The target is a nuclear transport factor 2 family protein from Sphingomonadales.

Target sequence: MSKVHLEQVADRLAIMDLLNRYARGIDRCDIDVLRSVWWPGAKADYGQGEIDALEWFDGVIPALLGMRRTQHFLGNMLIEMGNGVATAETYCRAWHEVDSPDGPQEMEVGGRYLDRLQRRGDEWRLLHRRYVLDWSRNGPSTARWDGPLYEGLTRRGKRAPHDPSHTGE

Starting binder sequence: QRRVRYRKKDGNSAEYVGYSEELDMYVKTVLYRDDNGKLKLNSELKPPDEDFDEFEDDDEVYDLMILIMIT

Structure prediction before any mutation:
């Protein structure tokens, strides 16, 4: 068990918040939030070699807008603190609903982010990420949005800036 | 009506087109390698009244969808 010292508590919470802001940036297609979690020059390797993170995610946001909806759920975070640096292993279930010629599809991947983070001043951001794919699940969408069970649940997620978390609705 | 298009453009790229309800636009996304072999992702907005022919190239489209999903 890694010891958690009192002087590390604020940094650990900031890192956890940063990782959650990453998921929010992706799922709300909020480019400003997403850019804020990476240092300039940060790299990522999602299995096809190293890419520049800010450049890659500028392209990813429009692609995600072309999907019906997504949810990246993060958890089981293991953070190791160094002097001004940290690593994190984060589990992610990334669910997507997309259009296809055969109707809507649900596509889900389970994986892990192996992250290197760095503090500059009082701010933590991602410096490097490696993705590890653990499993996947794909099939026709079974989502329901109407009918007696769902039609009354009308406060529904949207992309930035129209999501209820932005508008107060 | 939502549409998805899959097409291999030039042997080193793949294309996906989806509809964005937020923008009321189609979003065309292309995965390709640049002249230096570096992987790039580019997206372009298209009007909702534009018709697209559907092509399926399951090998290259699968790679594109996986890269977006794991991001």
């Amino acid at each position: 068990m890694s010891k958690v010292h009192l002087e590390q508590v604020a940094d650990r919470l900031a890192i956890m918040d940063l990782l959650n802001r990453y998921a929010r940036g992706i799922d709300r297609c909020d480019i400003d939030v997403l850019r804020s979690v990476w240092w300039p020059g940060a790299k990522a390797d999602y299995g096809q070699g190293e890419i520049d993170a800010l450049e890659w995610f500028d392209g990813v946001i429009p692609a995600l807008l072309g999907m019906r909806r997504t949810q990246h759920f993060l958890g089981n975070m293991l953070i190791e603190m160094g002097n001004g640096v940290a690593t994190a292993e984060t589990y992610c279930r990334a669910w997507h609903e997309v259009d296809s010629p055969d109707g809507p599809q649900e596509m889900e991947v389970g994986g892990r982010y192996l992250d290197r983070l760095q503090r500059r001043g009082d701010e933590w951001r991602l410096l490097h990420r490696r993705y590890v794919l653990d499993w996947s699940r794909n099939g026709p969408s079974t989502a329901r949005w109407d009918g007696p069970l769902y039609e009354g649940l009308t406060r529904r997620g949207k992309r930035a800036p129209h999501d209820p978390s932005h508008t107060g609705e | 009506q939502r549409r998805v298009r899959y097409r291999k453009k030039d042997g080193n790229s793949a294309e996906y087109v989806g509809y964005s309800e937020e923008l009321d636009m189609y979003v065309k996304t292309v995965l390709y390698r640049d002249d230096n072999g570096k992987l790039k992702l580019n997206s372009e907005l298209k009007p909702p009244d534009e018709d697209f022919d559907e092509f399926e190239d399951d090998d290259e489209v699968y790679d594109l969808m996986i890269l977006i999903m794991i991001t």

All structures and outcomes here come from computation, and none has been measured in the laboratory.

## Step 1: R5P/M69V

Q: The starting binder is the first baseline. What happens when it takes R5P, in strand 1, and M69V, near the end of its helix?

A: The pair is predicted to be harmless, and the baseline stays. Neither R5 nor P5 steadily touches the target. V69 keeps the methionine's backbone hydrogen bond to target H96 and its packing against H96, M107 and V109, so a shorter hydrophobic side chain appears sufficient.

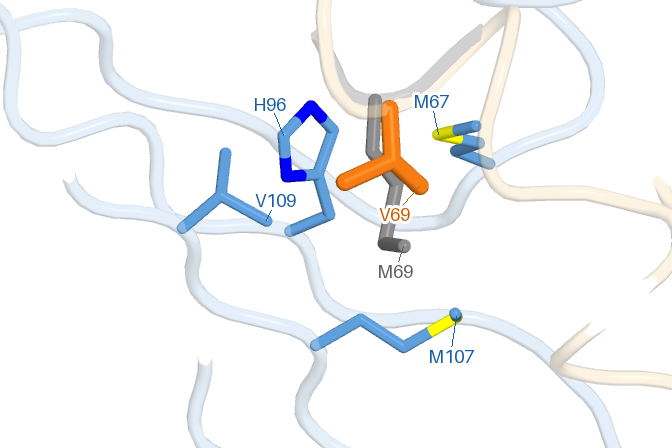
M69V is shown with the old side chain in gray, the new one in orange, and target M67, H96, M107 and V109 in blue. Dashes in these pictures mark polar contacts in a single prediction; some don't hold up in repeat predictions, and the text doesn't count them.

## Step 2: D63L/I68L

Q: How does the helix respond to D63L/I68L?

A: The predicted effect is neutral, so neither mutation is kept. L63 reaches target Q48, whereas the aspartate had no steady partner. L68 retains target A63 and M67 but loses the isoleucine's contact with L64. A gain and a loss may be cancelling.

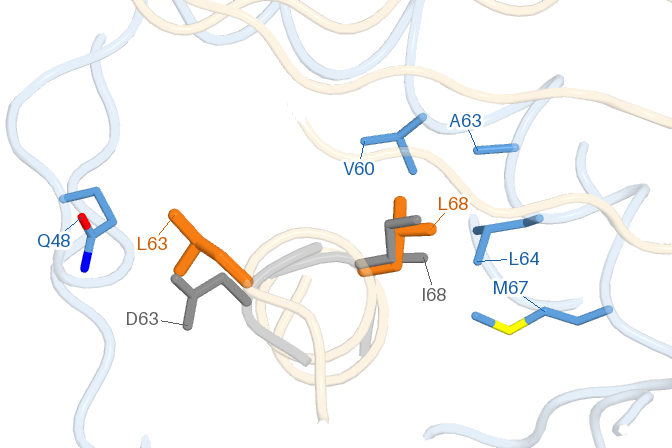
D63L and I68L are shown with target Q48, V60, A63, L64 and M67.

## Step 3: G18M/M69V

Q: What if M69V is paired with G18M, in strand 2?

A: This is predicted to strengthen binding and becomes the baseline. Binder G18 only grazes target G66, while methionine supplies a side chain to cover it. V69 preserves the old contacts, and binder R3 gains a salt bridge to target D99. Given step 1, G18M is the likelier contributor, though it is never tested alone.

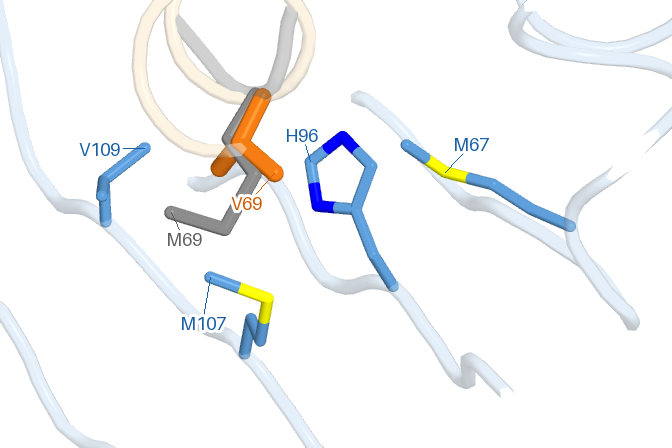
M69V is shown with target M67, H96, M107 and V109.

## Step 4: R3V/M18E

Q: What follows from R3V, near the N-terminus, together with M18E?

A: The predicted effect is negative, and the baseline stands. Valine cannot form the salt bridge to target D99 and merely brushes P101. E18 still lies against target G66, but brings a charge to a spot with no evident partner for it. Either change could be costly.

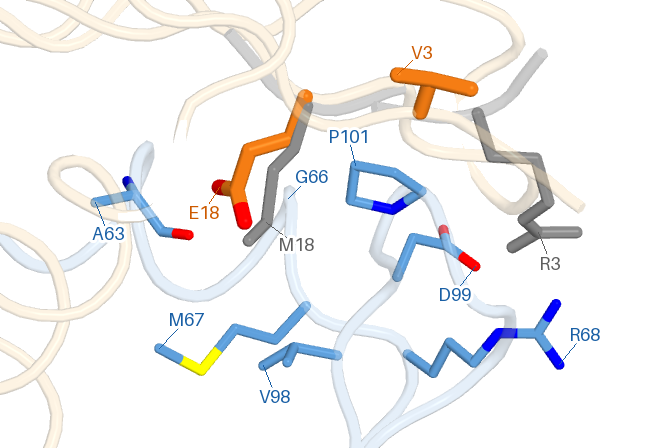
R3V and M18E are shown with target residues including G66, R68, D99 and P101.

## Step 5: L39E/K40H

Q: How does strand 4 fare with L39E/K40H?

A: The variant is expected to be a weaker binder and is dropped. E39 gains a backbone hydrogen bond with target Q48 but gives up the leucine's contact with W56, as does binder L31. H40 hydrogen bonds to target E55 where lysine made a salt bridge. The new bonds apparently do not repay the lost hydrophobic cover and charge pairing.

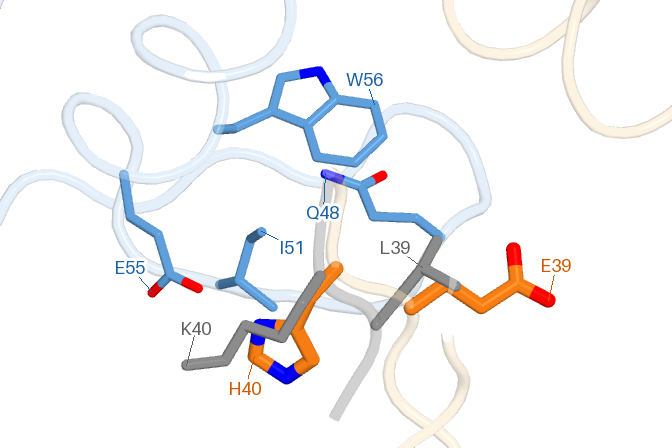
L39E and K40H are shown with target Q48, I51, E55 and W56.

## Step 6: T29F/L67N

Q: What do T29F, in strand 3, and L67N, in the helix, do together?

A: They are computed to be unfavorable, so the baseline holds. F29 presses on target A63, which threonine hardly reached, while position 67 trades target Q48 for W56. Binder V27, M65 and T71 each lose packing. The bulky ring may displace its neighbors, or polar asparagine may suit the tryptophan's surroundings poorly.

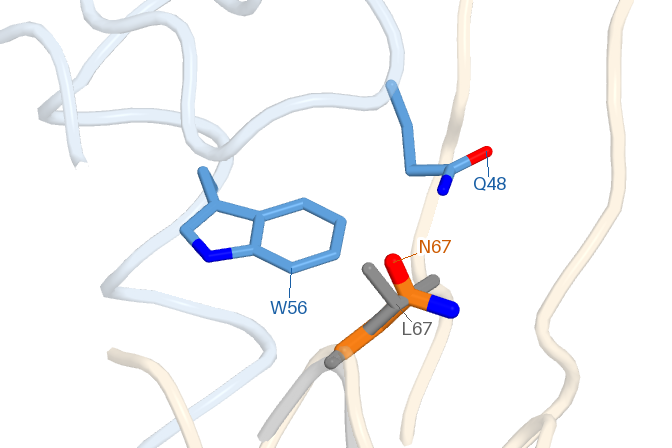
L67N is shown with target Q48 and W56.

## Step 7: R3K/S20I

Q: What is the result of R3K with S20I, in strand 2?

A: The pair is predicted to be very harmful and is discarded. K3 keeps the positive charge but not the salt bridge to target D99. I20 rests against target G66, lacking the hydroxyl with which serine bonds to the backbone of L65. Binder E22 also loses target R159. Several polar links vanish together, so the blame cannot be divided.

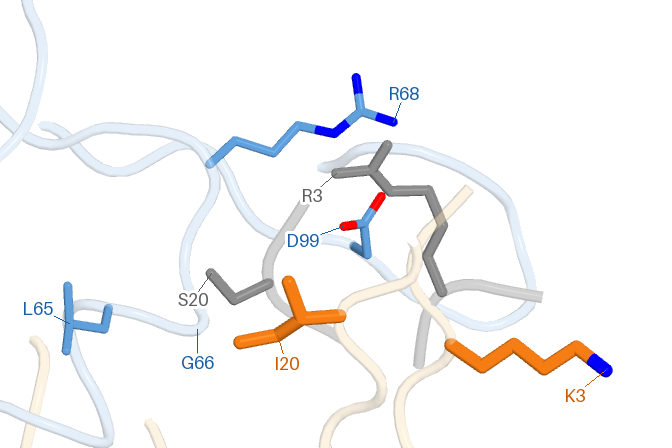
R3K and S20I are shown with target L65, G66, R68 and D99.

## Step 8: E15T/T29S

Q: Does E15T/T29S, in strands 2 and 3, change anything?

A: Predicted binding is about the same, and so the baseline is unchanged. Position 15 has no lasting target contact with either residue, and S29 skims target A63 just as threonine does. Neither side chain seems to contribute much.

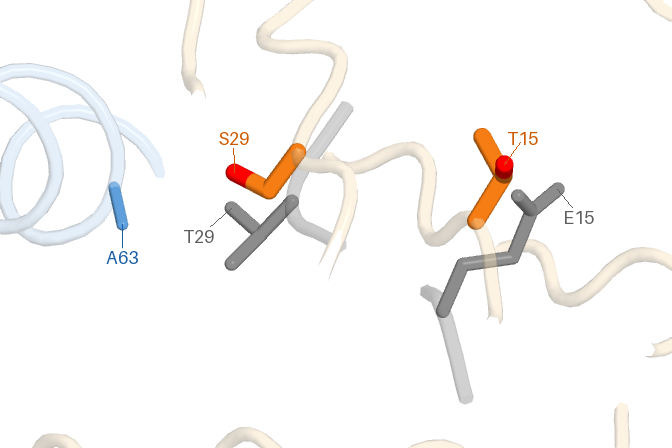
E15T and T29S are shown with target A63.

## Step 9: E22Q/I70F

Q: What comes of E22Q, in a loop, with I70F, at the helix end?

A: This is predicted to weaken binding and is not kept. Q22 still hydrogen bonds to the backbone of target R159 but cannot form the salt bridge. F70 retains target V109 and Y131 and reaches L133, yet it loses Y46, as does binder T71. The ring may fit less well than isoleucine, although the lost charge could also matter.

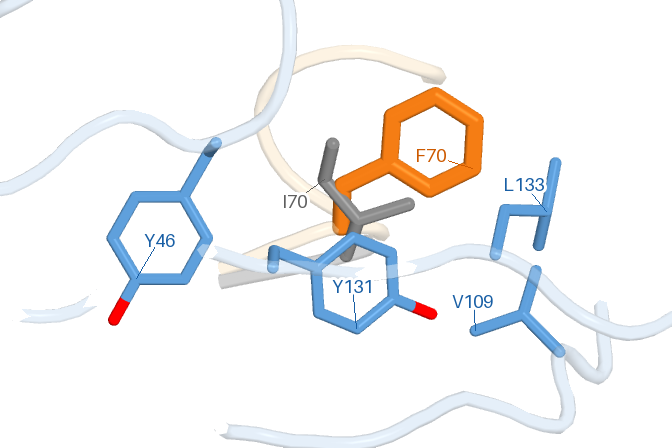
I70F is shown with target Y46, V109, Y131 and L133.

## Step 10: S43F/T71L

Q: How does the binder take S43F, in strand 4, with T71L at its C-terminus?

A: The predicted effect is strongly negative, and the baseline remains. No reliable bound arrangement emerges, so only the old contacts offer clues. S43 hydrogen bonds to the backbone of target G59, and T71 to target W56. Both mutations replace a small hydroxyl side chain with a larger hydrophobic one, plausibly removing bonds and crowding the interface.

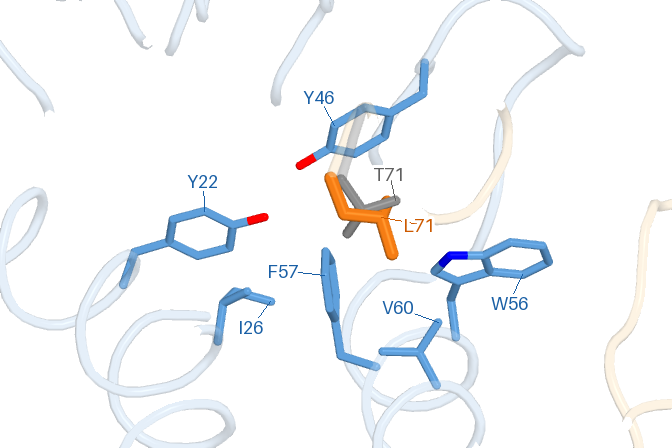
T71L is shown with target Y22, I26, Y46, W56, F57 and V60.

## Step 11: S20F/L39N

Q: What about S20F/L39N, in strands 2 and 4?

A: A far weaker binder is expected, and the pair is dropped. The binder cannot be placed with any certainty. Phenylalanine cannot make the serine's hydrogen bond to target L65, and asparagine is a poor substitute for leucine against target W56. This echoes steps 5 and 7, though neither position is changed alone.

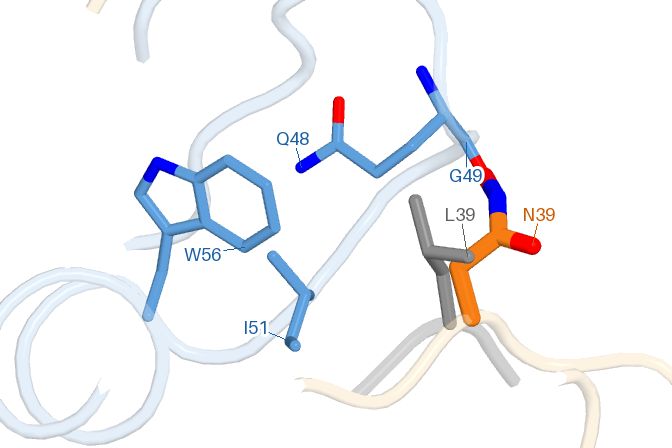
L39N is shown with target Q48, G49, I51 and W56.

## Step 12: E22V/L67Q

Q: What happens with E22V in the loop and L67Q in the helix?

A: The mutations are predicted to be harmless, without displacing the baseline. V22 abandons target R159, and Q67 only lightly touches target Q48 and W56. Meanwhile binder E21 finds a salt bridge to target R68, which may compensate. The R159 link therefore looks replaceable, and a polar residue at 67 is not always costly.

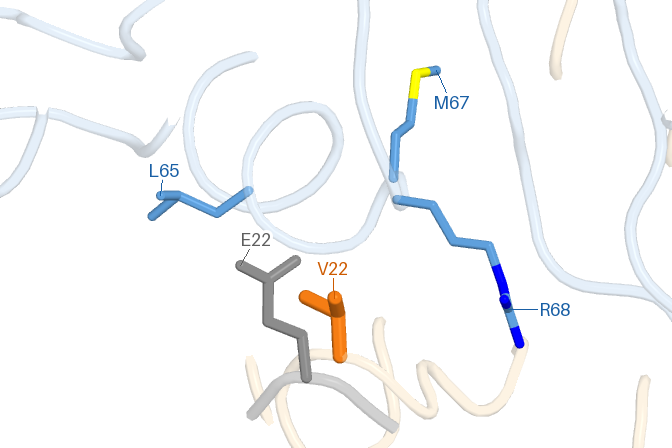
E22V is shown with target L65, M67 and R68, the old binder laid onto the new pose.

## Step 13: V4I/T71R

Q: How do V4I and T71R, at opposite ends of the chain, fare?

A: They are computed to be unfavorable and are left behind. I4 keeps target D99 but loses S100. R71 preserves the backbone hydrogen bonds to target Y22 and Y113, but loses the bond to W56 and contact with V60. Binder I68 and V69 also shed contacts, suggesting that a long, charged residue fits this largely aromatic pocket badly.

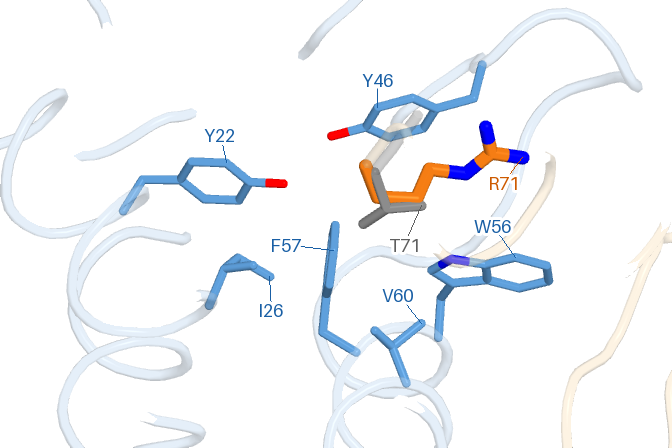
T71R is shown with target Y22, I26, Y46, W56, F57 and V60.

## Step 14: D63L/T71S

Q: What if D63L returns, this time with T71S?

A: The combination is predicted to be helpful and becomes the baseline. L63 again meets target Q48, and binder L67 gains target W56. S71 keeps the hydrogen bonds to target Y22 and W56 and stays against F57 and V60, though Y46 and Y113 drop out in this model. A smaller hydroxyl residue may sit more easily here, but the gain could equally come from D63L.

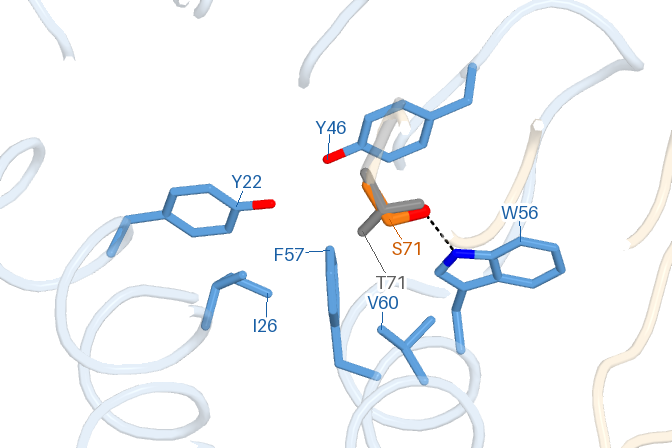
T71S is shown with target Y22, I26, Y46, W56, F57 and V60.

## Step 15: Y16M/L67Y

Q: What is the effect of Y16M, in strand 2, with L67Y?

A: The predicted effect is positive, and both mutations enter the baseline. M16 gives up the tyrosine's faint contact with target A63 and M67. Y67 has the same partners as leucine, target Q48 and W56, but its broad ring may cover them better. Binder Y62 also gains a hydrogen bond to target S100, while L63 leaves Q48. The contacts do not single out either mutation.

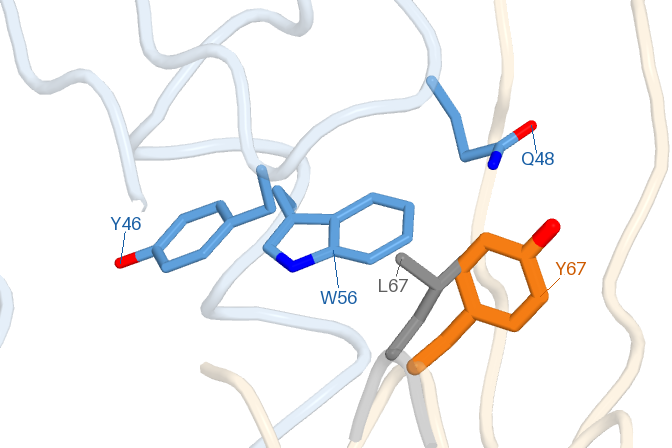
L67Y is shown with target Y46, Q48 and W56.

## Step 16: R5P/Y62N

Q: What does R5P do alongside Y62N, in the helix?

A: The pair is predicted to be harmful, so the baseline stays. Y62 hydrogen bonds to target S100 and lies against Q105 and M107, and the shorter asparagine holds none of these. That is the most visible loss, although proline could disturb strand 1 without touching the target.

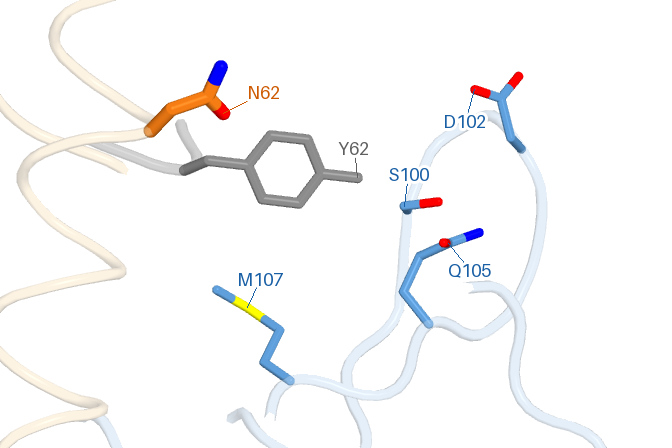
Y62N is shown with target S100, D102, Q105 and M107.

## Step 17: Y62N/I68L

Q: And if Y62N is combined with I68L?

A: This is expected to be a weaker binder than the baseline, which is retained. N62 again loses the tyrosine's contacts. L68 keeps target V60, A63 and M67 but misses L64, as in step 2, suggesting that isoleucine's branching suits this hydrophobic patch better.

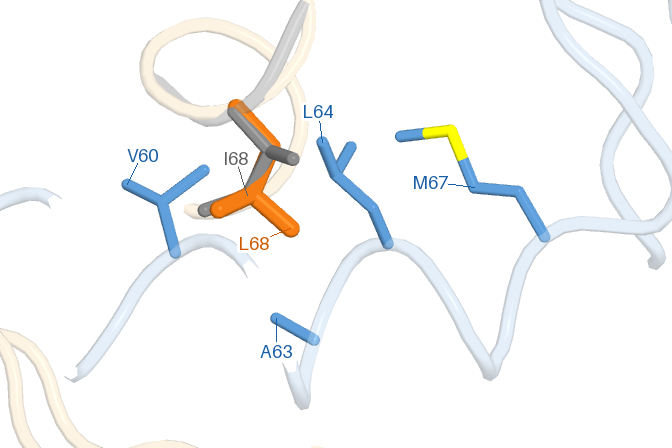
I68L is shown with target V60, A63, L64 and M67.

## Step 18: R5P/I68L

Q: What does R5P/I68L give?

A: It is predicted to weaken binding and is not adopted. P5 still has no steady partner, and L68 again misses target L64. Binder Y62 loses its hydrogen bond to target S100, and V4 loses target D99. Each mutation appeared earlier in a neutral pair, so their cost may depend on the surrounding sequence or may have been masked.

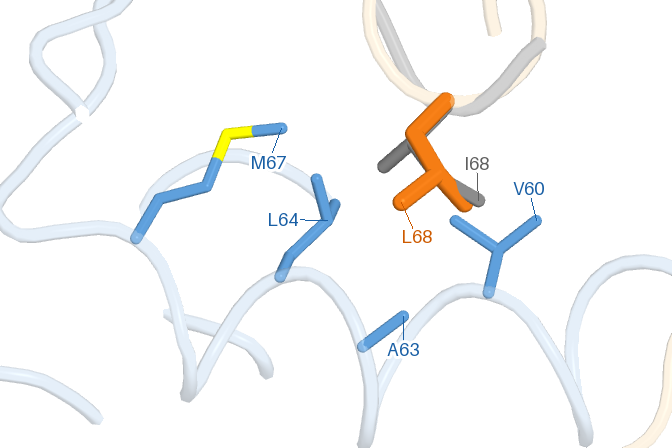
I68L is shown with target V60, A63, L64 and M67.

## What the target wants

The best design is the baseline from step 15, carrying Y16M/G18M/D63L/L67Y/M69V/T71S. It is predicted to bind far more strongly than the starting binder, and its interface is modelled with confidence.

Final binder sequence: QRRVRYRKKDGNSAEMVMYSEELDMYVKTVLYRDDNGKLKLNSELKPPDEDFDEFEDDDEVYLLMIYIVIS

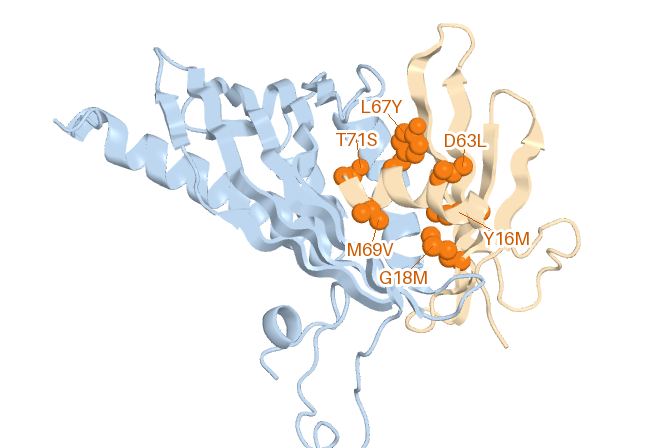
The final complex is shown with the target in pale blue, the binder in pale orange and the side chains that differ from the start as orange spheres.

The predictions favor a binder anchored by the end of its helix. Position 71 suits a small hydroxyl residue that bonds to target W56 while its backbone reaches Y22 and, in the final model, Y46 and Y113. Before it come branched hydrophobic residues: I70 against target Y46 and Y131, V69 (or methionine) against H96, M107 and V109, and I68 against V60, A63, L64 and M67. Tyrosines are favored at 67, beside target Q48 and W56, and at 62, beside S100, Q105 and M107.

On the binder's sheet, the models favor leucines at 31, 39 and 41 over target W56, K40 paired with target E55, and M18 over target G66. Serines at 20 and 43 bond to the backbone of target L65 and G59. Binder positions 15 and 22 appear more forgiving.

The predictions argue against large side chains at 20, 43 and 71, polar ones at 39, a charge at 18, phenylalanine at 29 or 70, and replacing R3, Y62 or I68. Because every mutation is tested in a pair, each of these preferences remains an inference.